Interviewer: How does a small protein grip a surface that mixes exposed aromatic rings, charged arginines and open backbone groups? That is the problem posed by this site on a DUF523 domain-containing protein from a Thermoproteota archaeon.

The target is: MKDARSGRIILLAHCLLNQNSVVMGLAKRKGPVEELLQLVLREGIGIVQLPCPETGYYGLRRFWAVREQFDNPGFRNYCEKLASEIRDLVREYIRNGYDVIGVIGISGSPSCGVTESGSSENWIGPPYEAKEYDKVKKSGIFIEELRKKLGDLKFEEWDWREVEDSLSKIENLMKKD

The starting minibinder, 63 residues long, is: QDYFFDPKKIKDPRAQELLYKAKRAWQQILEYAKYNGYDEKFRELMRQFDQYMEQLEDAIENQ

Predicted starting complex, target first:
Amino acid sequence: MKDARSGRIILLAHCLLNQNSVVMGLAKRKGPVEELLQLVLREGIGIVQLPCPETGYYGLRRFWAVREQFDNPGFRNYCEKLASEIRDLVREYIRNGYDVIGVIGISGSPSCGVTESGSSENWIGPPYEAKEYDKVKKSGIFIEELRKKLGDLKFEEWDWREVEDSLSKIENLMKKD
Amino acid sequence: QDYFFDPKKIKDPRAQELLYKAKRAWQQILEYAKYNGYDEKFRELMRQFDQYMEQLEDAIENQ
Repeated sequence: MKDARSGRIILLAHCLLNQNSVVMGLAKRKGPVEELLQLVLREGIGIVQLPCPETGYYGLRRFWAVREQFDNPGFRNYCEKLASEIRDLVREYIRNGYDVIGVIGISGSPSCGVTESGSSENWIGPPYEAKEYDKVKKSGIFIEELRKKLGDLKFEEWDWREVEDSLSKIENLMKKD
Repeated sequence: QDYFFDPKKIKDPRAQELLYKAKRAWQQILEYAKYNGYDEKFRELMRQFDQYMEQLEDAIENQ
């Protein structure tokens, strides 16, 4: 390529660049997660911000949910449609030899968790009415649908409990062999 | 935004009723999603839930 483009792309869960779409009351930043944005900018990597399936399907005023509540055909079909559009975009980058680094999710999210999601048998929301909030070692629903469409693409996640570890893992993902 | 994290801080009877209605509306949305997609009926159910939540927010702000 004879222009300034890096040829490198990363896919970021919506809320990593826009905390305004997080469940009301749970946002941890005013807008983007600044540390992650700085890392990506420093490396010259193009960003594909994923849509927020929770905001698009359930809206901004939605209750804090757990994986079991989102594990339903309605939400899965919605996520599958979004994932198909992302797949088509990613395929075009890959077809042209671009480096699609991976997808960054959000640990504990019932839609965007990679290694674990919020879980409860009796969750109703708001959060403090359900004393049995826990975690399950399963990806969120949107991540599951993305995995089905994106094949061998790498998945990593932001963990609010471990910010520095998250940054380190994402930086390592950006390194080639 | 205490009303999403501690319902015991919601003291106004109208706000308490709106929270109850919002919870029921939320349950209806989750039940509908078991069998249906993102259709007009789903959007109607979401609008009903959203209205209760907007009214709840207003009631809490005036409490």

Designer: The structures and binding effects here, however plausible, are computed predictions, not measurements. Each round makes substitutions in the working design, the best binder so far.

Interviewer: The first round is K34→L with F42→Y. K34 grazes target N72 and P73, while F42, in the binder's second helix, rests against target Y57 and Y58. Before I order this, does it hurt binding?

Designer: Yes, predicted binding suffers badly, and no reliable complex emerges. The added hydroxyl may be hard to accommodate, but either substitution could be responsible.

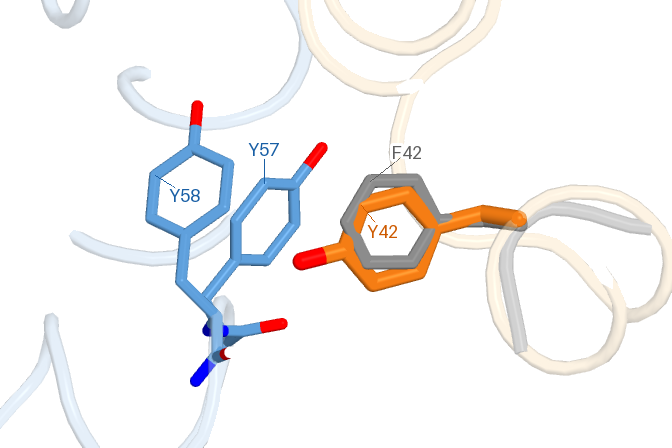
Binder F42→Y is laid onto the earlier pose, with the old side chain gray, the new one orange and target Y57 and Y58 blue. These views use one predicted model apiece and draw its polar contacts as dashes; a bond that most other predictions lack is treated as absent in the text.

Interviewer: L30, in the first helix, touches target Y58 and Q69, and D50 forms a salt bridge with target R61. Does L30→P with D50→E make a better binder?

Designer: No, a far poorer one in prediction, with no dependable pose. Glutamate preserves the charge, so helix disruption by proline is the likelier cause.

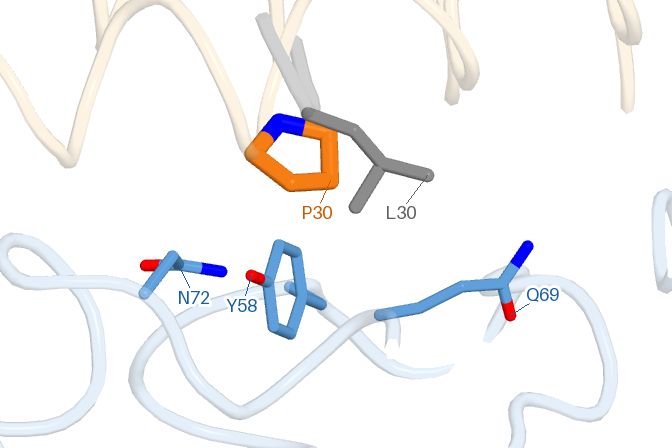
Binder L30→P is laid onto the earlier pose beside target Y58, Q69 and N72.

Interviewer: Predict the consequence of W26→F, F42→H and E57→L for engagement. W26 lies against target Y58, R62 and F63, F42 against target Y57 and Y58, and E57 pairs with target R61.

Designer: Engagement is predicted to strengthen, and this becomes the working design. F26 keeps target Y58 and F63, H42 hydrogen-bonds to the backbone of target Y57, and L57 touches target M24 and R61. The new hydrogen bond may help offset the lost salt bridge, though no substitution can take sole credit.

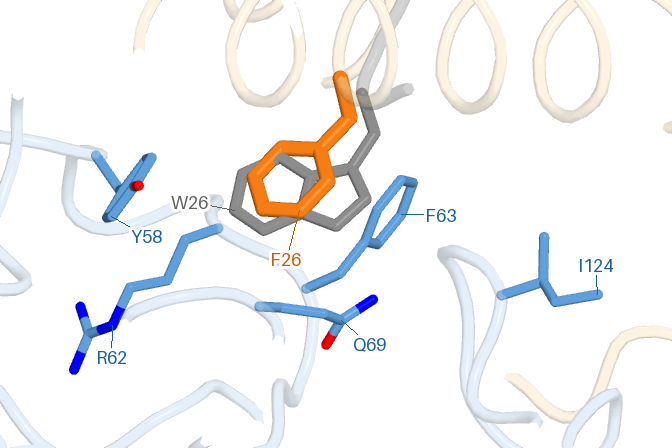
Binder W26→F is shown with target Y58, R62 and F63.

Interviewer: Which way do Y3→T, A22→F and F26→Y shift affinity? Y3, in the opening loop, meets target L26, W64 and P127 and hydrogen-bonds to the W64 backbone. A22 and F26 flank target F63.

Designer: Sharply downward in the model, with no convincing placement. Threonine probably cannot match tyrosine's reach, and the two enlarged side chains may crowd target F63.

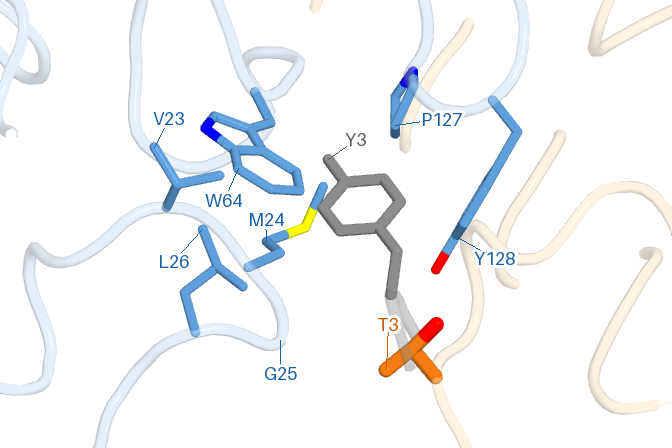
Binder Y3→T is laid onto the earlier pose near target L26, W64 and P127.

Interviewer: Does Q1→M with F49→M hurt binding? Q1 has no lasting partner, while F49, in the second helix, sits against target R61, R62 and F63.

Designer: Yes, modelled binding suffers greatly. M1 remains free, and M49 only brushes those residues and target Y58. A flexible chain probably covers this patch less well than a flat ring.

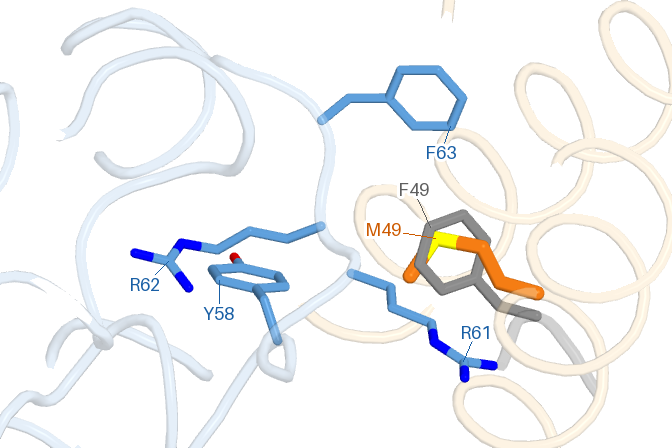
Binder F49→M is shown with target Y58, R61, R62 and F63.

Interviewer: Is a version with D2→Y, F26→D and L57→R better? D2 has no stable contact, F26 meets target Y58 and F63, and L57 meets target M24 and R61.

Designer: No, it is predicted to be much poorer and finds no clear pose. Burying aspartate among aromatic rings and putting arginine beside target R61 could both be costly.

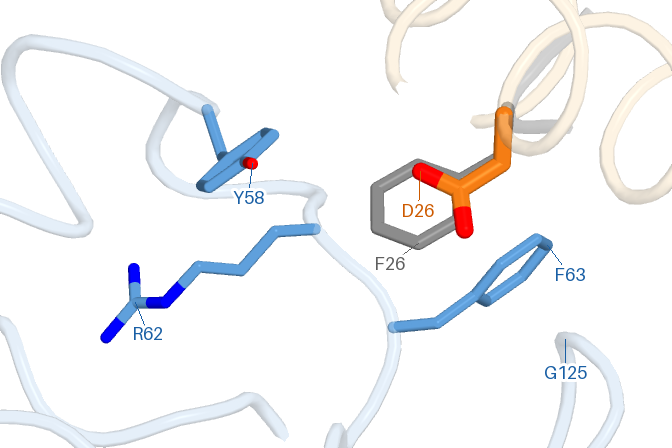
Binder F26→D is laid onto the earlier pose near target Y58, R62 and F63.

Interviewer: A33, late in the first helix, touches target Y57 and shares a backbone hydrogen bond with target G74. What does A33→S do to engagement?

Designer: It is predicted to strengthen it, so S33 joins the working design. Serine keeps the backbone bond, touches target N72 and hydrogen-bonds to target Y57. The gain likely comes from adding a polar bond with very little bulk.

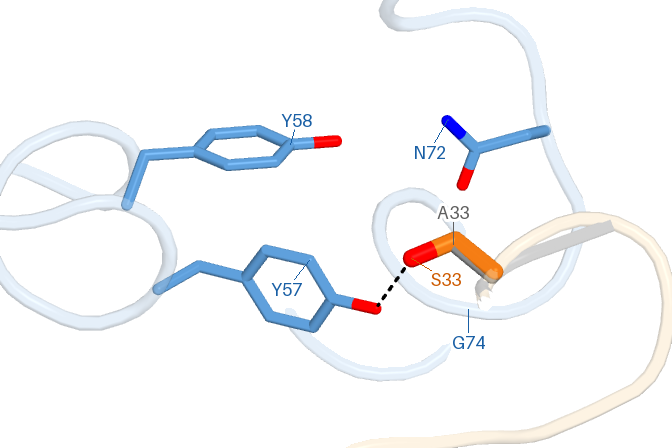
Binder A33→S is shown with target Y57, N72 and G74.

Interviewer: Predict the affinity shift for K8→E, F26→W and N36→H. K8 skims target Y128 and E129, N36 skims target Y57 and G74, and F26 contacts target Y58, R62 and F63.

Designer: Computed affinity is about unchanged, so none is kept. E8 has no steady partner, H36 stays peripheral, and W26 meets the same three residues. Either ring seems to serve at position 26.

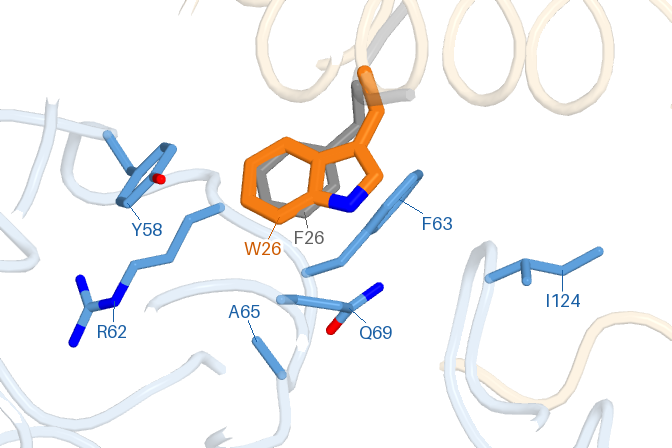
Binder F26→W is shown with target Y58, R62 and F63.

Interviewer: Would A22→L, K23→M and E54→D hurt binding? A22 touches target F63, and E54 touches target R61. K23 lies along target F63, P126 and Y128, hydrogen-bonding to the last.

Designer: No, the prediction is essentially neutral, and the working design stands. L22 and M23 keep target F63, but M23 loses target Y128, while D54 gains a salt bridge to target R61. Gains and losses may cancel.

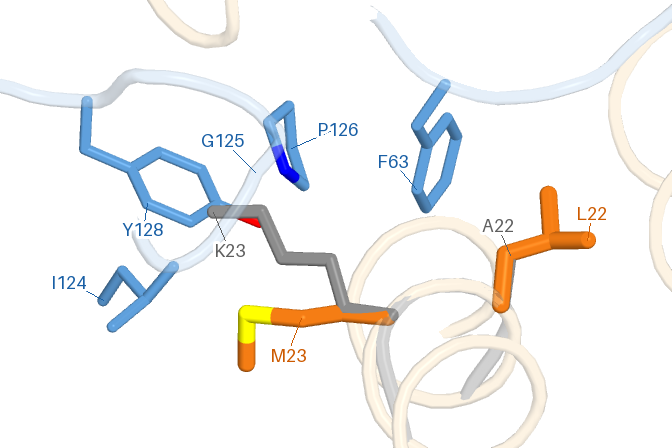
Binder K23→M and A22→L are shown with target F63, P126 and Y128.

Interviewer: Y38, in the loop between the helices, leans on target Y57 and Y78. Is the Y38→M version better?

Designer: No, they are predicted to be on par, so Y38 stays. Methionine reaches both tyrosines, suggesting that this contact does not require a ring.

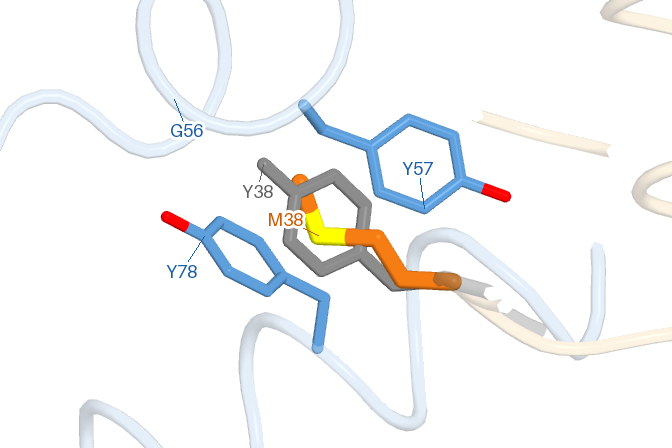
Binder Y38→M is shown with target G56, Y57 and Y78.

Interviewer: Predict engagement after K23→Y and H42→L. K23 contacts target F63 and P126 and bonds to target Y128, while H42 bonds to the backbone of target Y57.

Designer: Much weaker engagement is expected. Y23 still touches target F63 and Y128, and L42 target Y57, but both hydrogen bonds vanish, and binder L57 loses its contacts. The missing bonds plausibly matter, though their shares cannot be separated.

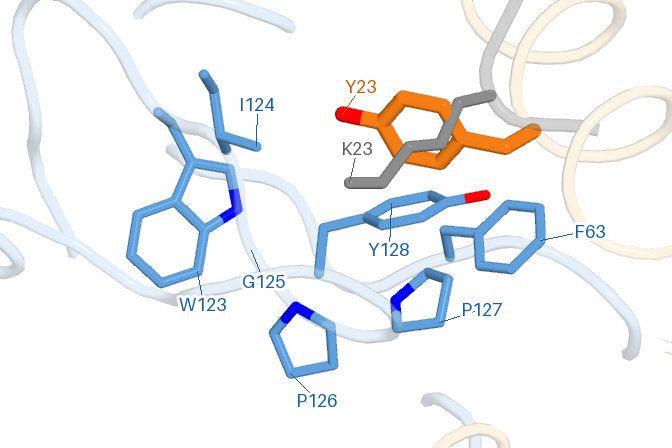
Binder K23→Y is shown with target F63, P126 and Y128.

Interviewer: Q1→M and F49→M return, now alongside S33. Q1 grazes target K28, and F49 covers target R61, R62 and F63. Which way does affinity move?

Designer: Downward, by the prediction. M1 has no lasting contact, M49 holds only target F63, and binder L57 comes away. Losing the ring again seems the likelier cause.

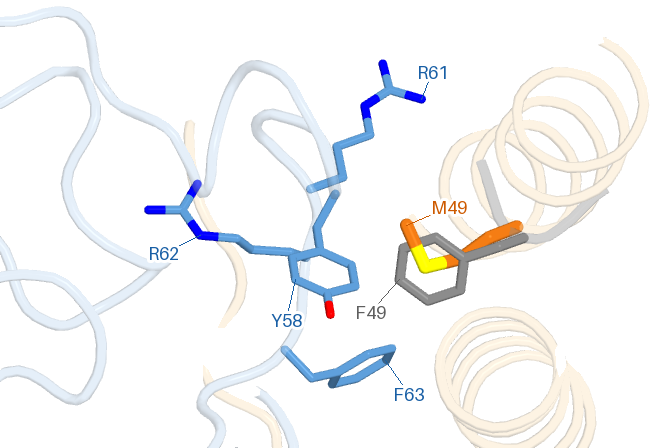
Binder F49→M is shown beside target Y58, R61, R62 and F63.

Interviewer: Q27, in the first helix, only just reaches target I124. Before it goes on an order sheet, does Q27→M hurt?

Designer: No, it is modelled as neutral and is not adopted. Methionine's contact is just as faint, probably too marginal for its hydrophobicity to count.

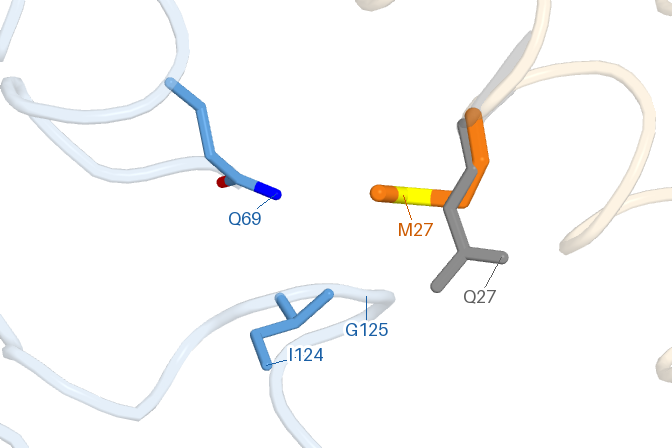
Binder Q27→M is shown with target Q69, I124 and G125.

Interviewer: E54 rests against target R61. Does E54→Q give a better binder?

Designer: No, the two are predicted to be level, so E54 remains. Glutamine keeps the contact, suggesting that glutamate's charge contributes little in this geometry.

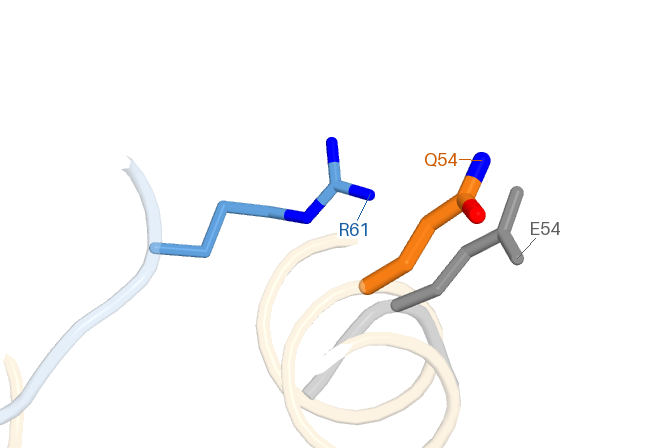
Binder E54→Q is shown with target R61.

Interviewer: What happens to engagement with Y38→M and E54→D together? Y38 touches target Y57 and Y78, and E54 touches target R61.

Designer: It strengthens in the prediction, and both enter the working design. M38 keeps both tyrosines, D54 forms a salt bridge with target R61, and binder F4 gains a backbone hydrogen bond with target M24. The shorter acid may position its charge better. Still, each substitution appears in an earlier neutral round, and the contacts do not fully explain why the pair helps.

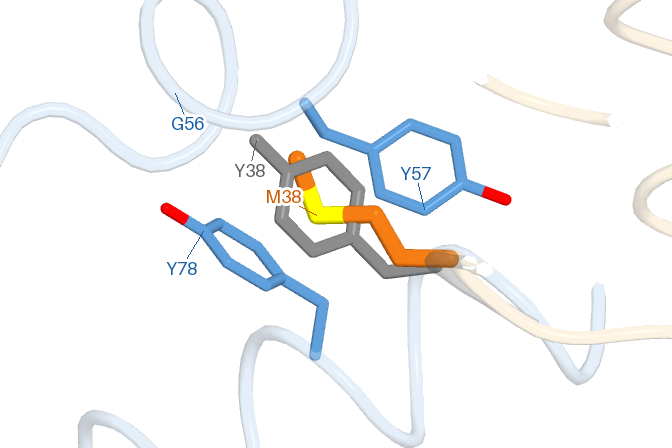
Binder Y38→M is shown beside target G56, Y57 and Y78.

Interviewer: Predict the affinity shift for F49→D, which replaces the ring lying against target R61, R62 and F63.

Designer: Predicted affinity drops steeply, with no trustworthy pose. Despite the nearby arginines, this position apparently needs a broad nonpolar face more than a negative charge, consistent with both methionine rounds.

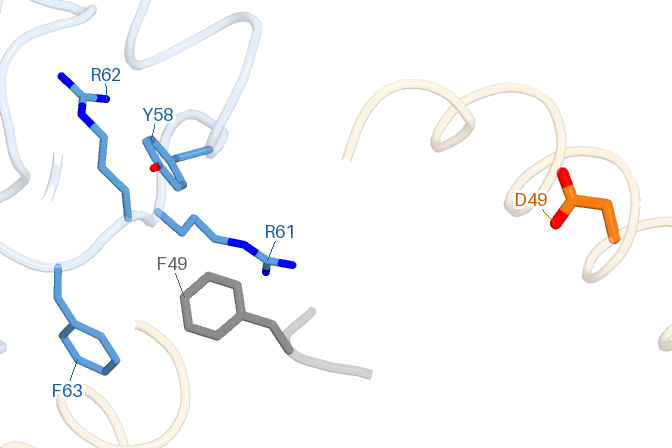
Binder F49→D is laid onto the earlier pose near target R61, R62 and F63.

Interviewer: I29, in the first helix, presses against target Y58. Does I29→M hurt binding?

Designer: Yes, modelled binding suffers. M29 still meets target Y58, but binder Y3 loses target V23 and W64, including its hydrogen bond. The binder may sit differently, since the local contact alone does not explain the decline.

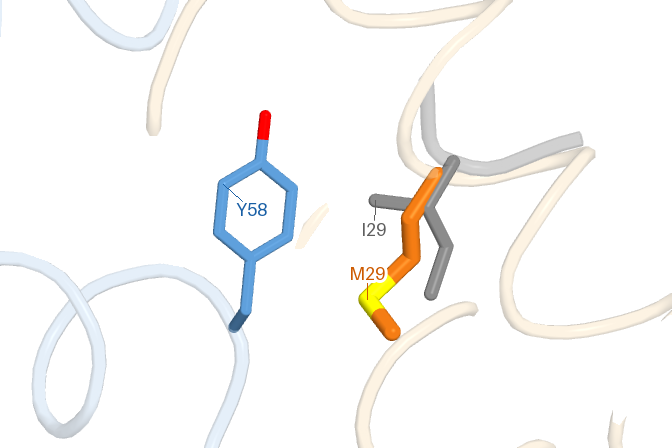
Binder I29→M is shown with target Y58.

Interviewer: Which design is best overall?

Designer: The one carrying W26→F, A33→S, Y38→M, F42→H, E54→D and E57→L. It is predicted to be far better than the start, with a confidently modelled interface.

Its sequence is: QDYFFDPKKIKDPRAQELLYKAKRAFQQILEYSKYNGMDEKHRELMRQFDQYMDQLLDAIENQ

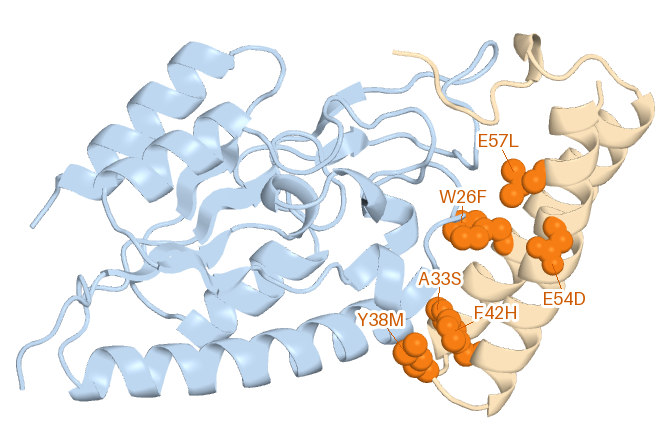
The final complex shows the target in pale blue and the binder in pale orange, with side chains that differ from the start as orange spheres.

Interviewer: What does this target want from a binder?

Designer: The predictions favor an aromatic center against target Y58 and the loop from R61 to F63, with phenylalanine at binder position 49 and phenylalanine or tryptophan at 26, supported by I29 and L30. Around target Y57, they favor hydrogen bonds from binder S33 and H42, with methionine or tyrosine at 38. Binder D50 and D54 pair with target R61, and binder Y3 reaches the backbone of target W64.

They disfavor aspartate at 49 and methionine at 29. With less certainty, because these come with other substitutions, they also disfavor methionine at 49, aspartate or tyrosine at 26, proline at 30, shortening Y3, and tyrosine or leucine at 42. Charge appears best kept out of the aromatic center, with polar groups placed where a partner is within reach.